The target is a GCN5-related N-acetyltransferase from Arcticibacter.

Target sequence: MLAEDLNTAVAFAGYSISDTDPTLLKVHKLYVQHAEHGKGIGRLLLQYIENESLKAGISKLELNVNRQNKAFDFYKRQGFEIFKEEDIPYYNYWMNDFILRKQLI

Starting binder sequence: QEREYFVFIFPKKSLSKKNLAKIFKRIAKKIADDLDEGEKKKLVKKLKKAAKKVLKLLKKSDDDNAIAISIMDDDSVEAVPYKDN

The two are predicted to dock like this:
């Protein structure tokens, strides 16, 4: 008798169009479930967002990722590049983020 | 200030008429770990609203497609078939 787990591949994101640059779409709350990170579902999510972004006149996607997050390699494979590095004070230490951008055609 | 949109991608093969409500319920619970309780309640309500649209899409004959569910902050909900290029 094994615990039944619904191992359903899913990815989701929240996103918004920048108030200061209407050609920039900011992706946030990005999540890819389970060990599917290197498989198709995360790529499908980003591809969907890219396609919808192009229809809306967006030319750039942006997202933040912690520098130690292993998903960085995934975003790089999807064509994201480091745009900026931020260090955000948090209590008595720093939160270290990459700001990644992808230029769309 | 900035309008926020949410999108969910489900592989069509992972959904069925028999398990749709169970899948949405469990996935909303797992995905909503980063959401507060009010956001969780709104998400579940919007996913239930999308379920009828999803059932119609599951009847299509295309294989290996996904279903994209888009949710806007004005409570509009879209469900469309999505195919990887």
């Amino acid at each position: 008798m094994l615990a039944e787990d619904l191992n359903t591949a899913v990815a989701f994101a929240g996103y918004s169009i920048s108030d200061t640059d209407p050609t920039l779409l900011k992706v946030h709350k990005l999540y890819v479930q389970h060990a599917e990170h290197g498989k198709g579902i995360g790529r499908l999510l980003l591809q969907y967002i890219e396609n919808e972004s192009l229809k809306a006149g967006i030319s750039k996607l942006e997202l933040n990722v912690n520098r130690q997050n292993k998903a960085f390699d995934f975003y790089k494979r999807q064509g994201f590049e480091i745009f900026k590095e931020e260090d955000i004070p948090y209590y008595n230490y720093w939160m270290n983020d990459f700001i990644l951008r992808k230029q769309l055609i | 200030q900035e309008r926020e949109y949410f999108v969910f991608i489900f592989p069509k093969k992972s959904l069925s008429k028999k398990n749709l409500a169970k899948i949405f319920k469990r996935i909303a619970k797992k995905i909503a770990d980063d959401l507060d309780e009010g956001e969780k309640k709104k998400l579940v309500k919007k996913l239930k609203k999308a379920a009828k649209k999803v059932l119609k899409l599951l009847k299509k004959s295309d294989d290996d497609n996904a279903i994209a569910i888009s949710i806007m902050d004005d409570d509009s909900v879209e469900a469309v078939p999505y195919k990887d290029n």

All structures and effects on binding described here are computed, not measured.

## Mutant 1: Ala68Val + Tyr82Phe

Binder Ala68, on the second strand, rests against target Tyr48. Binder Tyr82, on the third, touches target Leu44 and Tyr48 and hydrogen-bonds to Asn51 and the Tyr48 backbone.

The pair is predicted to be harmless but no improvement, so the starting binder remains the working design. Val68 still meets Tyr48. Phe82, lacking the hydroxyl, gives up the hydrogen bonds and lies against target Leu44, Gln47 and Tyr48, packing that may offset the loss.

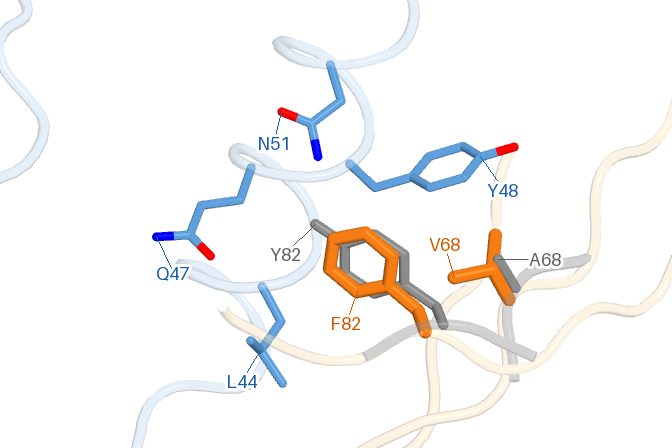
Tyr82Phe and Ala68Val beside target Leu44, Gln47, Tyr48 and Asn51, with old side chains gray, new ones orange and target residues blue. Throughout, dashed lines are the polar contacts of just the one model drawn; the text goes by what most predictions agree on, which may be fewer bonds.

## Mutant 2: Val7Ala + Ile27Val

Val7, on the binder's first strand, pairs its backbone with target Ala13 and contacts Tyr15, Tyr48 and Ile49. Ile27, on the binder's first helix, touches target Thr8 and Val10.

Predicted affinity is higher, and both mutations enter the working design. Ala7 keeps the backbone pairing and the Tyr48 contact. Val27 meets target Val10 and Phe12, while binder Lys30 gains target Phe12 and Tyr31. Smaller side chains may let the helix settle against the target's sheet, though neither mutation can be credited alone.

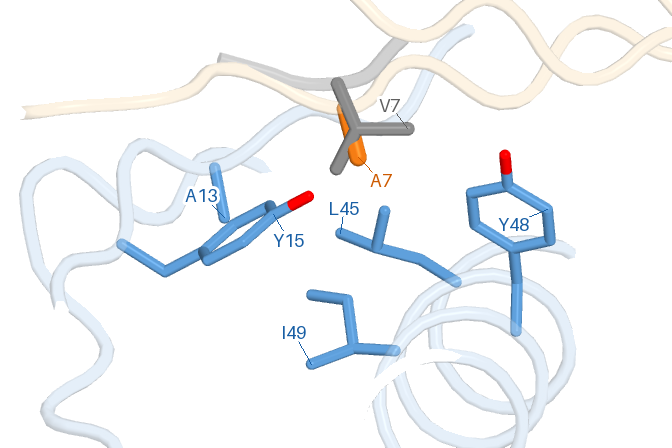
Val7Ala with target Ala13, Tyr15, Tyr48 and Ile49.

## Mutant 3: Glu2Arg + Pro11Val

In the binder's opening loop, Glu2 hydrogen-bonds to target Ser16, lies along Ser18 and Asp19, and forms a salt bridge with Lys26. Binder Pro11, on the first strand, touches target Ala9 and Ile41.

The predicted effect is strongly negative. No reliable complex emerges, so there are no new contacts to explain the result. Reversing the charge near Lys26 or losing proline's rigidity could contribute.

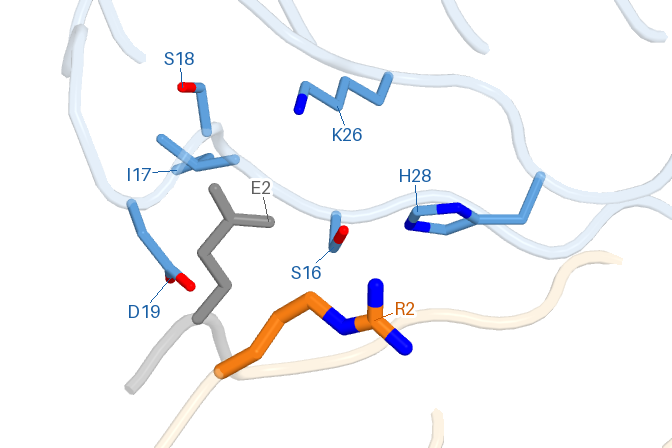
Glu2Arg with target Ser16, Ser18, Asp19 and Lys26.

## Mutant 4: Glu4Gln + Lys30Ile

Binder Glu4, also in the opening loop, hydrogen-bonds to target His28 and forms a salt bridge with Lys29. Lys30, on the binder's first helix, lies against target Phe12 and Tyr31.

This combination is computed to be highly unfavorable. Gln4 only grazes the target, and Ile30 keeps Phe12 but loses Tyr31. Glutamine has glutamate's shape without its charge, and isoleucine lacks lysine's reach, so either loss could matter.

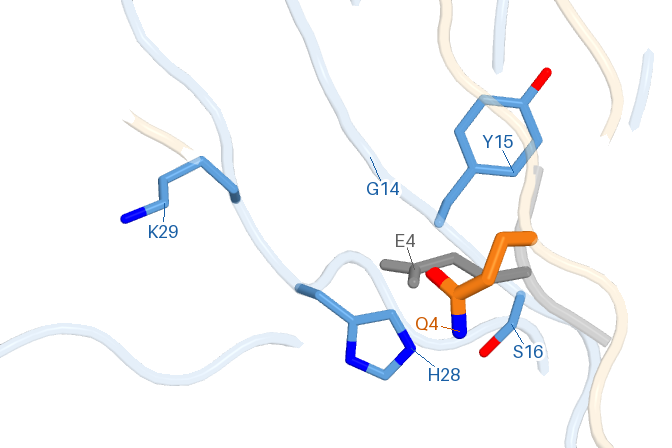
Glu4Gln with target Ser16, His28 and Lys29.

## Mutant 5: Glu2Val + Phe10Arg

Binder Glu2 engages target Ser16, Asp19 and Lys26, while Phe10, on the binder's first strand, covers target Val10.

The mutations are predicted to destabilize the complex greatly. Val2 finds no lasting partner. Arg10 makes a salt bridge with target Glu36 and pairs its backbone with Ala9, but the binder shifts: its Glu4 replaces its Tyr5 as the backbone partner of target Tyr15 and loses the bridge to Lys29. The new ion pair apparently cannot repay a displaced strand.

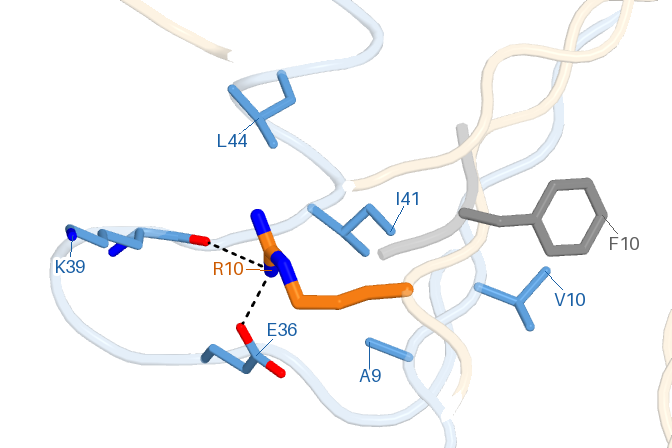
Phe10Arg with target Ala9, Val10 and Glu36.

## Mutant 6: Glu4Gly + Arg26Gln

Binder Glu4 holds target His28 and Lys29, whereas Arg26, on the binder's first helix, only brushes target Leu6 and Thr8.

Predicted affinity is lower. Gln26 settles against Leu6, but Gly4, with no side chain, makes just a glancing contact with target Tyr15. The missing salt bridge and hydrogen bond probably outweigh the added packing.

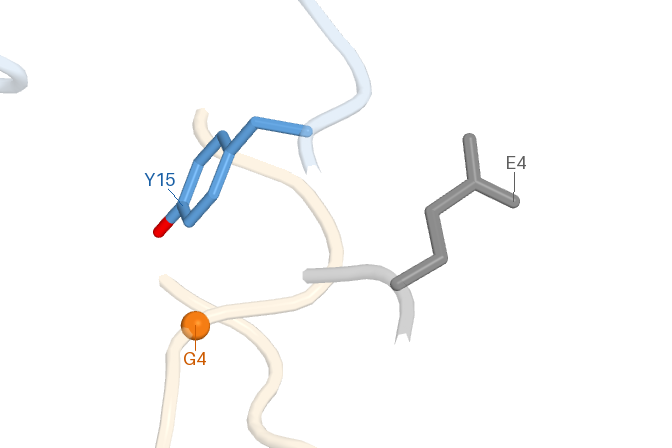
Glu4Gly near target Tyr15, with the old binder laid onto the new pose.

## Mutant 7: Ile9Phe + Asn85Leu

Ile9, on the binder's first strand, pairs its backbone with target Ala11 and nestles against Ile41, Leu44, Leu45 and Tyr48 of a target helix. The binder's terminal Asn85 makes a backbone hydrogen bond to target Gln47.

The pair is predicted to be very harmful, and no trustworthy binding mode is found. A rigid ring may be too bulky for the space isoleucine fills, although a contribution from Leu85 cannot be excluded.

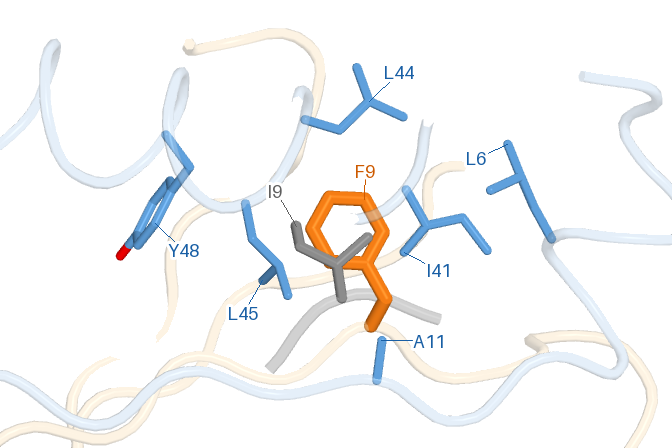
Ile9Phe with target Ala11, Ile41, Leu44, Leu45 and Tyr48.

## Mutant 8: Glu4Leu + Phe8Ile

Binder Glu4 makes its polar contacts with target His28 and Lys29. Phe8, on the binder's first strand, lies against target Phe12.

Here predicted affinity is much lower. Leu4 cannot form a salt bridge and scarcely reaches the target. Ile8 still meets Phe12, but neighboring binder Ile9 loses target Ile41. Both the lost charge and the lost aromatic pairing are plausible causes.

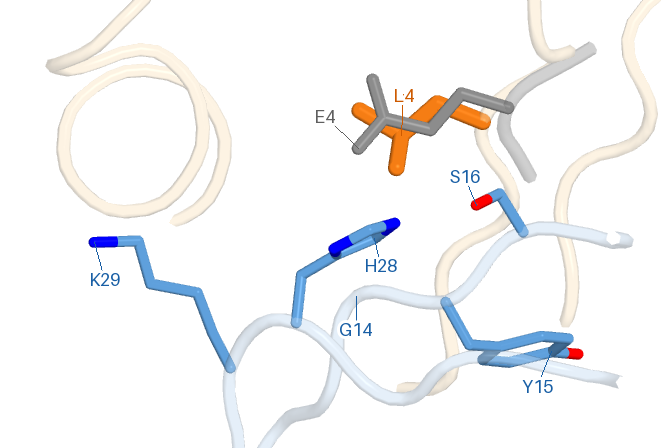
Glu4Leu with target Tyr15, His28 and Lys29.

## Mutant 9: Phe8Tyr + Arg26Thr

Binder Phe8 contacts target Phe12, and binder Arg26 sits at the fringe of the interface, near target Leu6 and Thr8.

The result is computed to be strongly unfavorable. Tyr8 retains Phe12 and Thr26 reaches target Tyr31, yet binder Ile9 parts from target Ile41 and Tyr48, and binder Lys30 from Phe12. The added hydroxyl may fit poorly, or threonine, which tends to disfavor helices, may disturb the binder's fold.

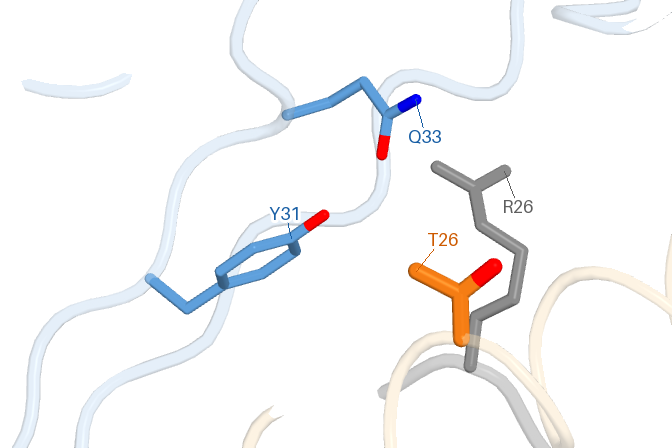
Arg26Thr with target Tyr31 and Gln33, the old binder laid onto the new pose.

## Mutant 10: Tyr82Phe + Asp84Thr

In the working design, Tyr82 hydrogen-bonds to target Gln47, Asn51 and the backbone of Tyr48, against which it also rests. Asp84, in the binder's tail, forms a salt bridge with target Arg43 and touches Leu44.

A large negative effect is predicted. Both new residues contact only Leu44, and binder Ile9 slips off target Ile41 and Tyr48. Because mutant 1 tolerates Phe82, suspicion falls on the lost salt bridge, or on removing the polar contacts of both positions at once.

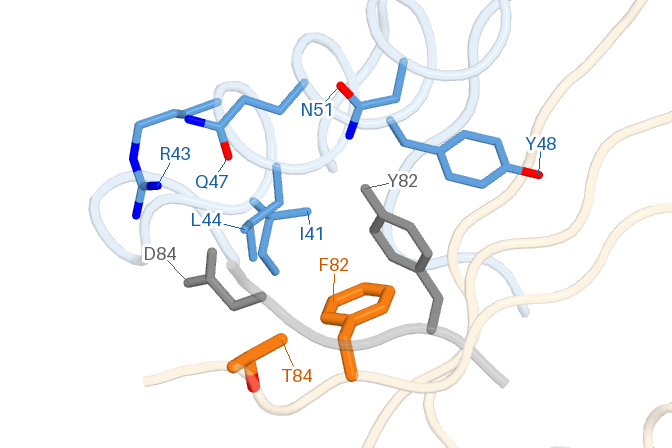
Tyr82Phe and Asp84Thr with target Arg43, Leu44, Gln47, Tyr48 and Asn51.

## Mutant 11: Glu4Arg + Ala66Leu

Binder Glu4 faces target His28 and Lys29. Ala66, on the binder's second strand, is just within reach of target Leu44.

These mutations are predicted to destabilize the complex severely. Arg4 only skims target Tyr15 and Ser16, Leu66 adds little packing, and binder Glu78 ends up near the like-charged target Glu52. Arginine should be repelled by Lys29, but since neutral replacements also fare poorly, losing the acid may be explanation enough.

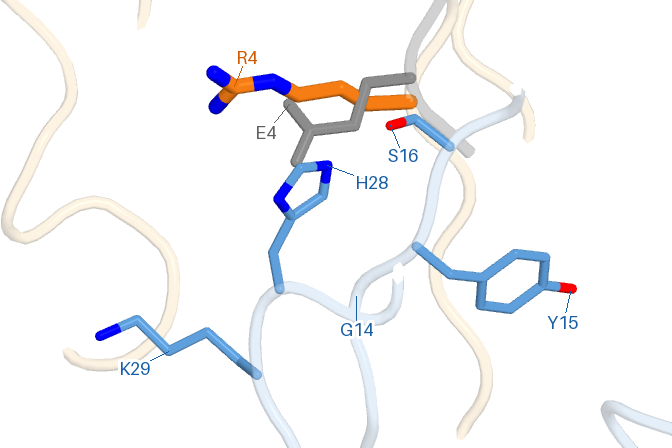
Glu4Arg with target Tyr15, Ser16, His28 and Lys29.

## Mutant 12: Phe8Leu + Val27Arg

Binder Phe8 and Val27 both touch target Phe12, and Val27 also meets target Val10.

Predicted affinity is far lower, and the binder finds no dependable placement. Without contacts to inspect, the reason is conjectural: a long, charged side chain should suit this nonpolar patch poorly, and leucine lacks phenylalanine's flat face.

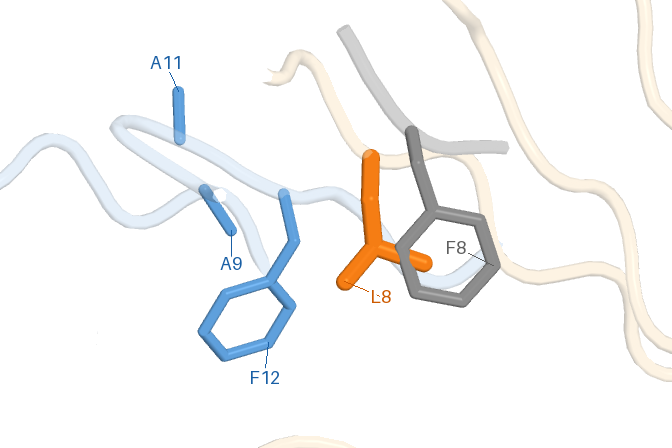
Phe8Leu with target Ala9, Ala11 and Phe12.

## Mutant 13: Tyr5Met + Tyr82Phe

Tyr5, on the binder's first strand, pairs its backbone with target Tyr15 and leans on that residue. Binder Tyr82 hydrogen-bonds to target Gln47, Asn51 and the Tyr48 backbone.

The combination is predicted to be helpful, and both mutations join the working design. Met5 preserves the Tyr15 contacts and also reaches target Ile17, while Phe82 lies against target Leu44, Gln47 and Tyr48. Flexible methionine probably follows the nonpolar surface better than a ring does, though its share of the gain is not isolated.

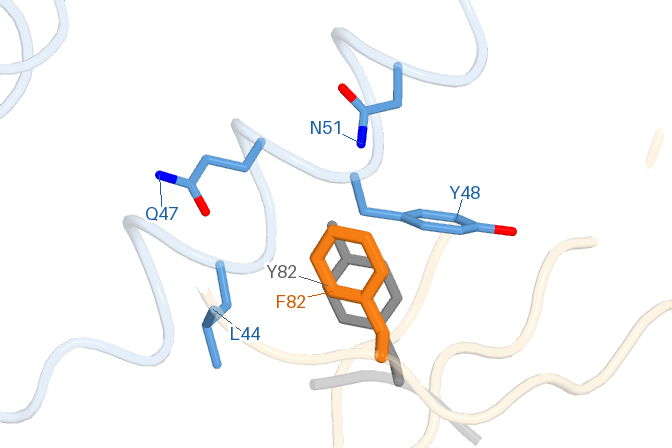
Tyr82Phe with target Leu44, Gln47, Tyr48 and Asn51.

## Mutant 14: Met5Tyr + Ser14Leu

Binder Met5 spans target Tyr15 and Ile17. Ser14, in the loop after the binder's first strand, makes marginal contact with target Ala9.

The predicted effect is negative. Leu14 rests on Ala9 and binder Asp34 meets target Lys29, but Tyr5 misses Ile17 and binder Val27 loses target Phe12. The packing lost seems to matter more than the packing gained.

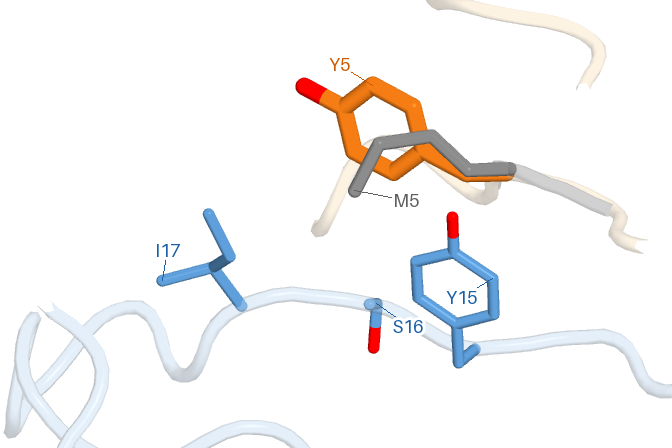
Met5Tyr with target Tyr15, Ser16 and Ile17.

## Mutant 15: Glu2Pro + Ile31Leu

Binder Glu2 now hydrogen-bonds to target Ser16 and lies against the like-charged Asp19. Ile31, on the binder's first helix, touches target Phe12.

Predicted affinity is essentially unchanged, and the working design stands. Pro2 keeps the Asp19 contact, and Leu31 keeps Phe12. Relief of charge repulsion may balance the lost hydrogen bond. An acid at position 2 thus looks dispensable, which points toward the partner mutations in mutants 3 and 5.

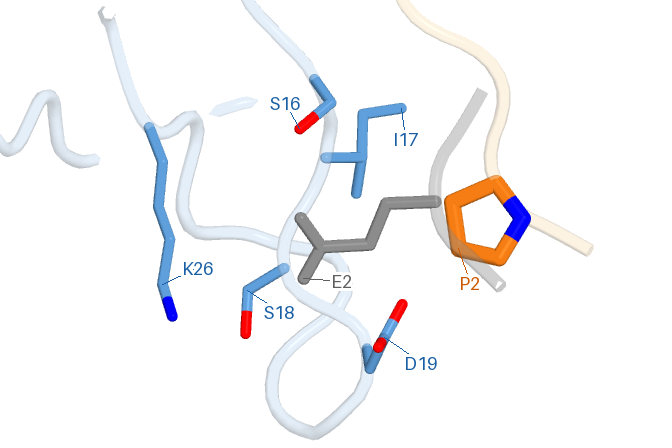
Glu2Pro with target Ser16, Asp19 and Lys26.

## Mutant 16: Met5Tyr + Lys30Thr

Binder Met5 contacts target Tyr15 and Ile17, and binder Lys30 stretches across target Leu6, Phe12 and Tyr31.

The pair is computed to be markedly unfavorable. Tyr5 again misses Ile17, Thr30 keeps Phe12 and Tyr31 but not Leu6, and binder Val27 loses Phe12. As with isoleucine, a short, branched residue at position 30 appears to cover less surface than lysine, perhaps compounding the loss of methionine.

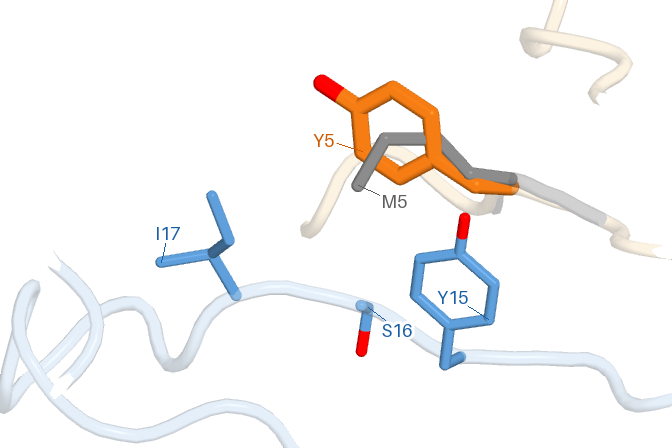
Met5Tyr beside target Tyr15, Ser16 and Ile17.

## What the predictions favor

The best design is mutant 13, which carries Tyr5Met + Val7Ala + Ile27Val + Tyr82Phe. Its predicted affinity is much higher than that of the starting binder, and its interface is modelled with confidence.

Final binder sequence: QEREMFAFIFPKKSLSKKNLAKIFKRVAKKIADDLDEGEKKKLVKKLKKAAKKVLKLLKKSDDDNAIAISIMDDDSVEAVPFKDN

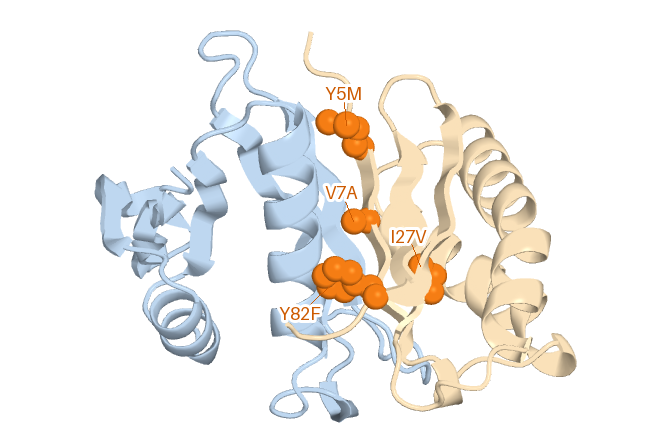
The final complex, with the target pale blue, the binder pale orange and side chains that differ from the start as orange spheres.

Because mutations come in pairs, preferences at single positions remain inferences. The predictions favor a binder strand that extends the target's sheet, with binder positions 5, 7 and 9 pairing their backbones with target Tyr15, Ala13 and Ala11. These positions suit, respectively, a flexible methionine reaching target Ile17, a small alanine beside Tyr48, and an isoleucine against Ile41, Leu44, Leu45 and Tyr48.

Target Val10 and Phe12 are best covered by binder Phe8 and Phe10, a compact valine at 27, isoleucine or leucine at 31, and the long chain of Lys30. Phenylalanine serves at binder position 82, against target Leu44, Gln47 and Tyr48. At the edges, the predictions favor acids: binder Glu4 for target His28 and Lys29, and binder Asp84 for target Arg43.

They argue against removing those acids, replacing binder Phe8 even conservatively, enlarging position 9, placing arginine at 10 or 27, and putting short, branched side chains at 30.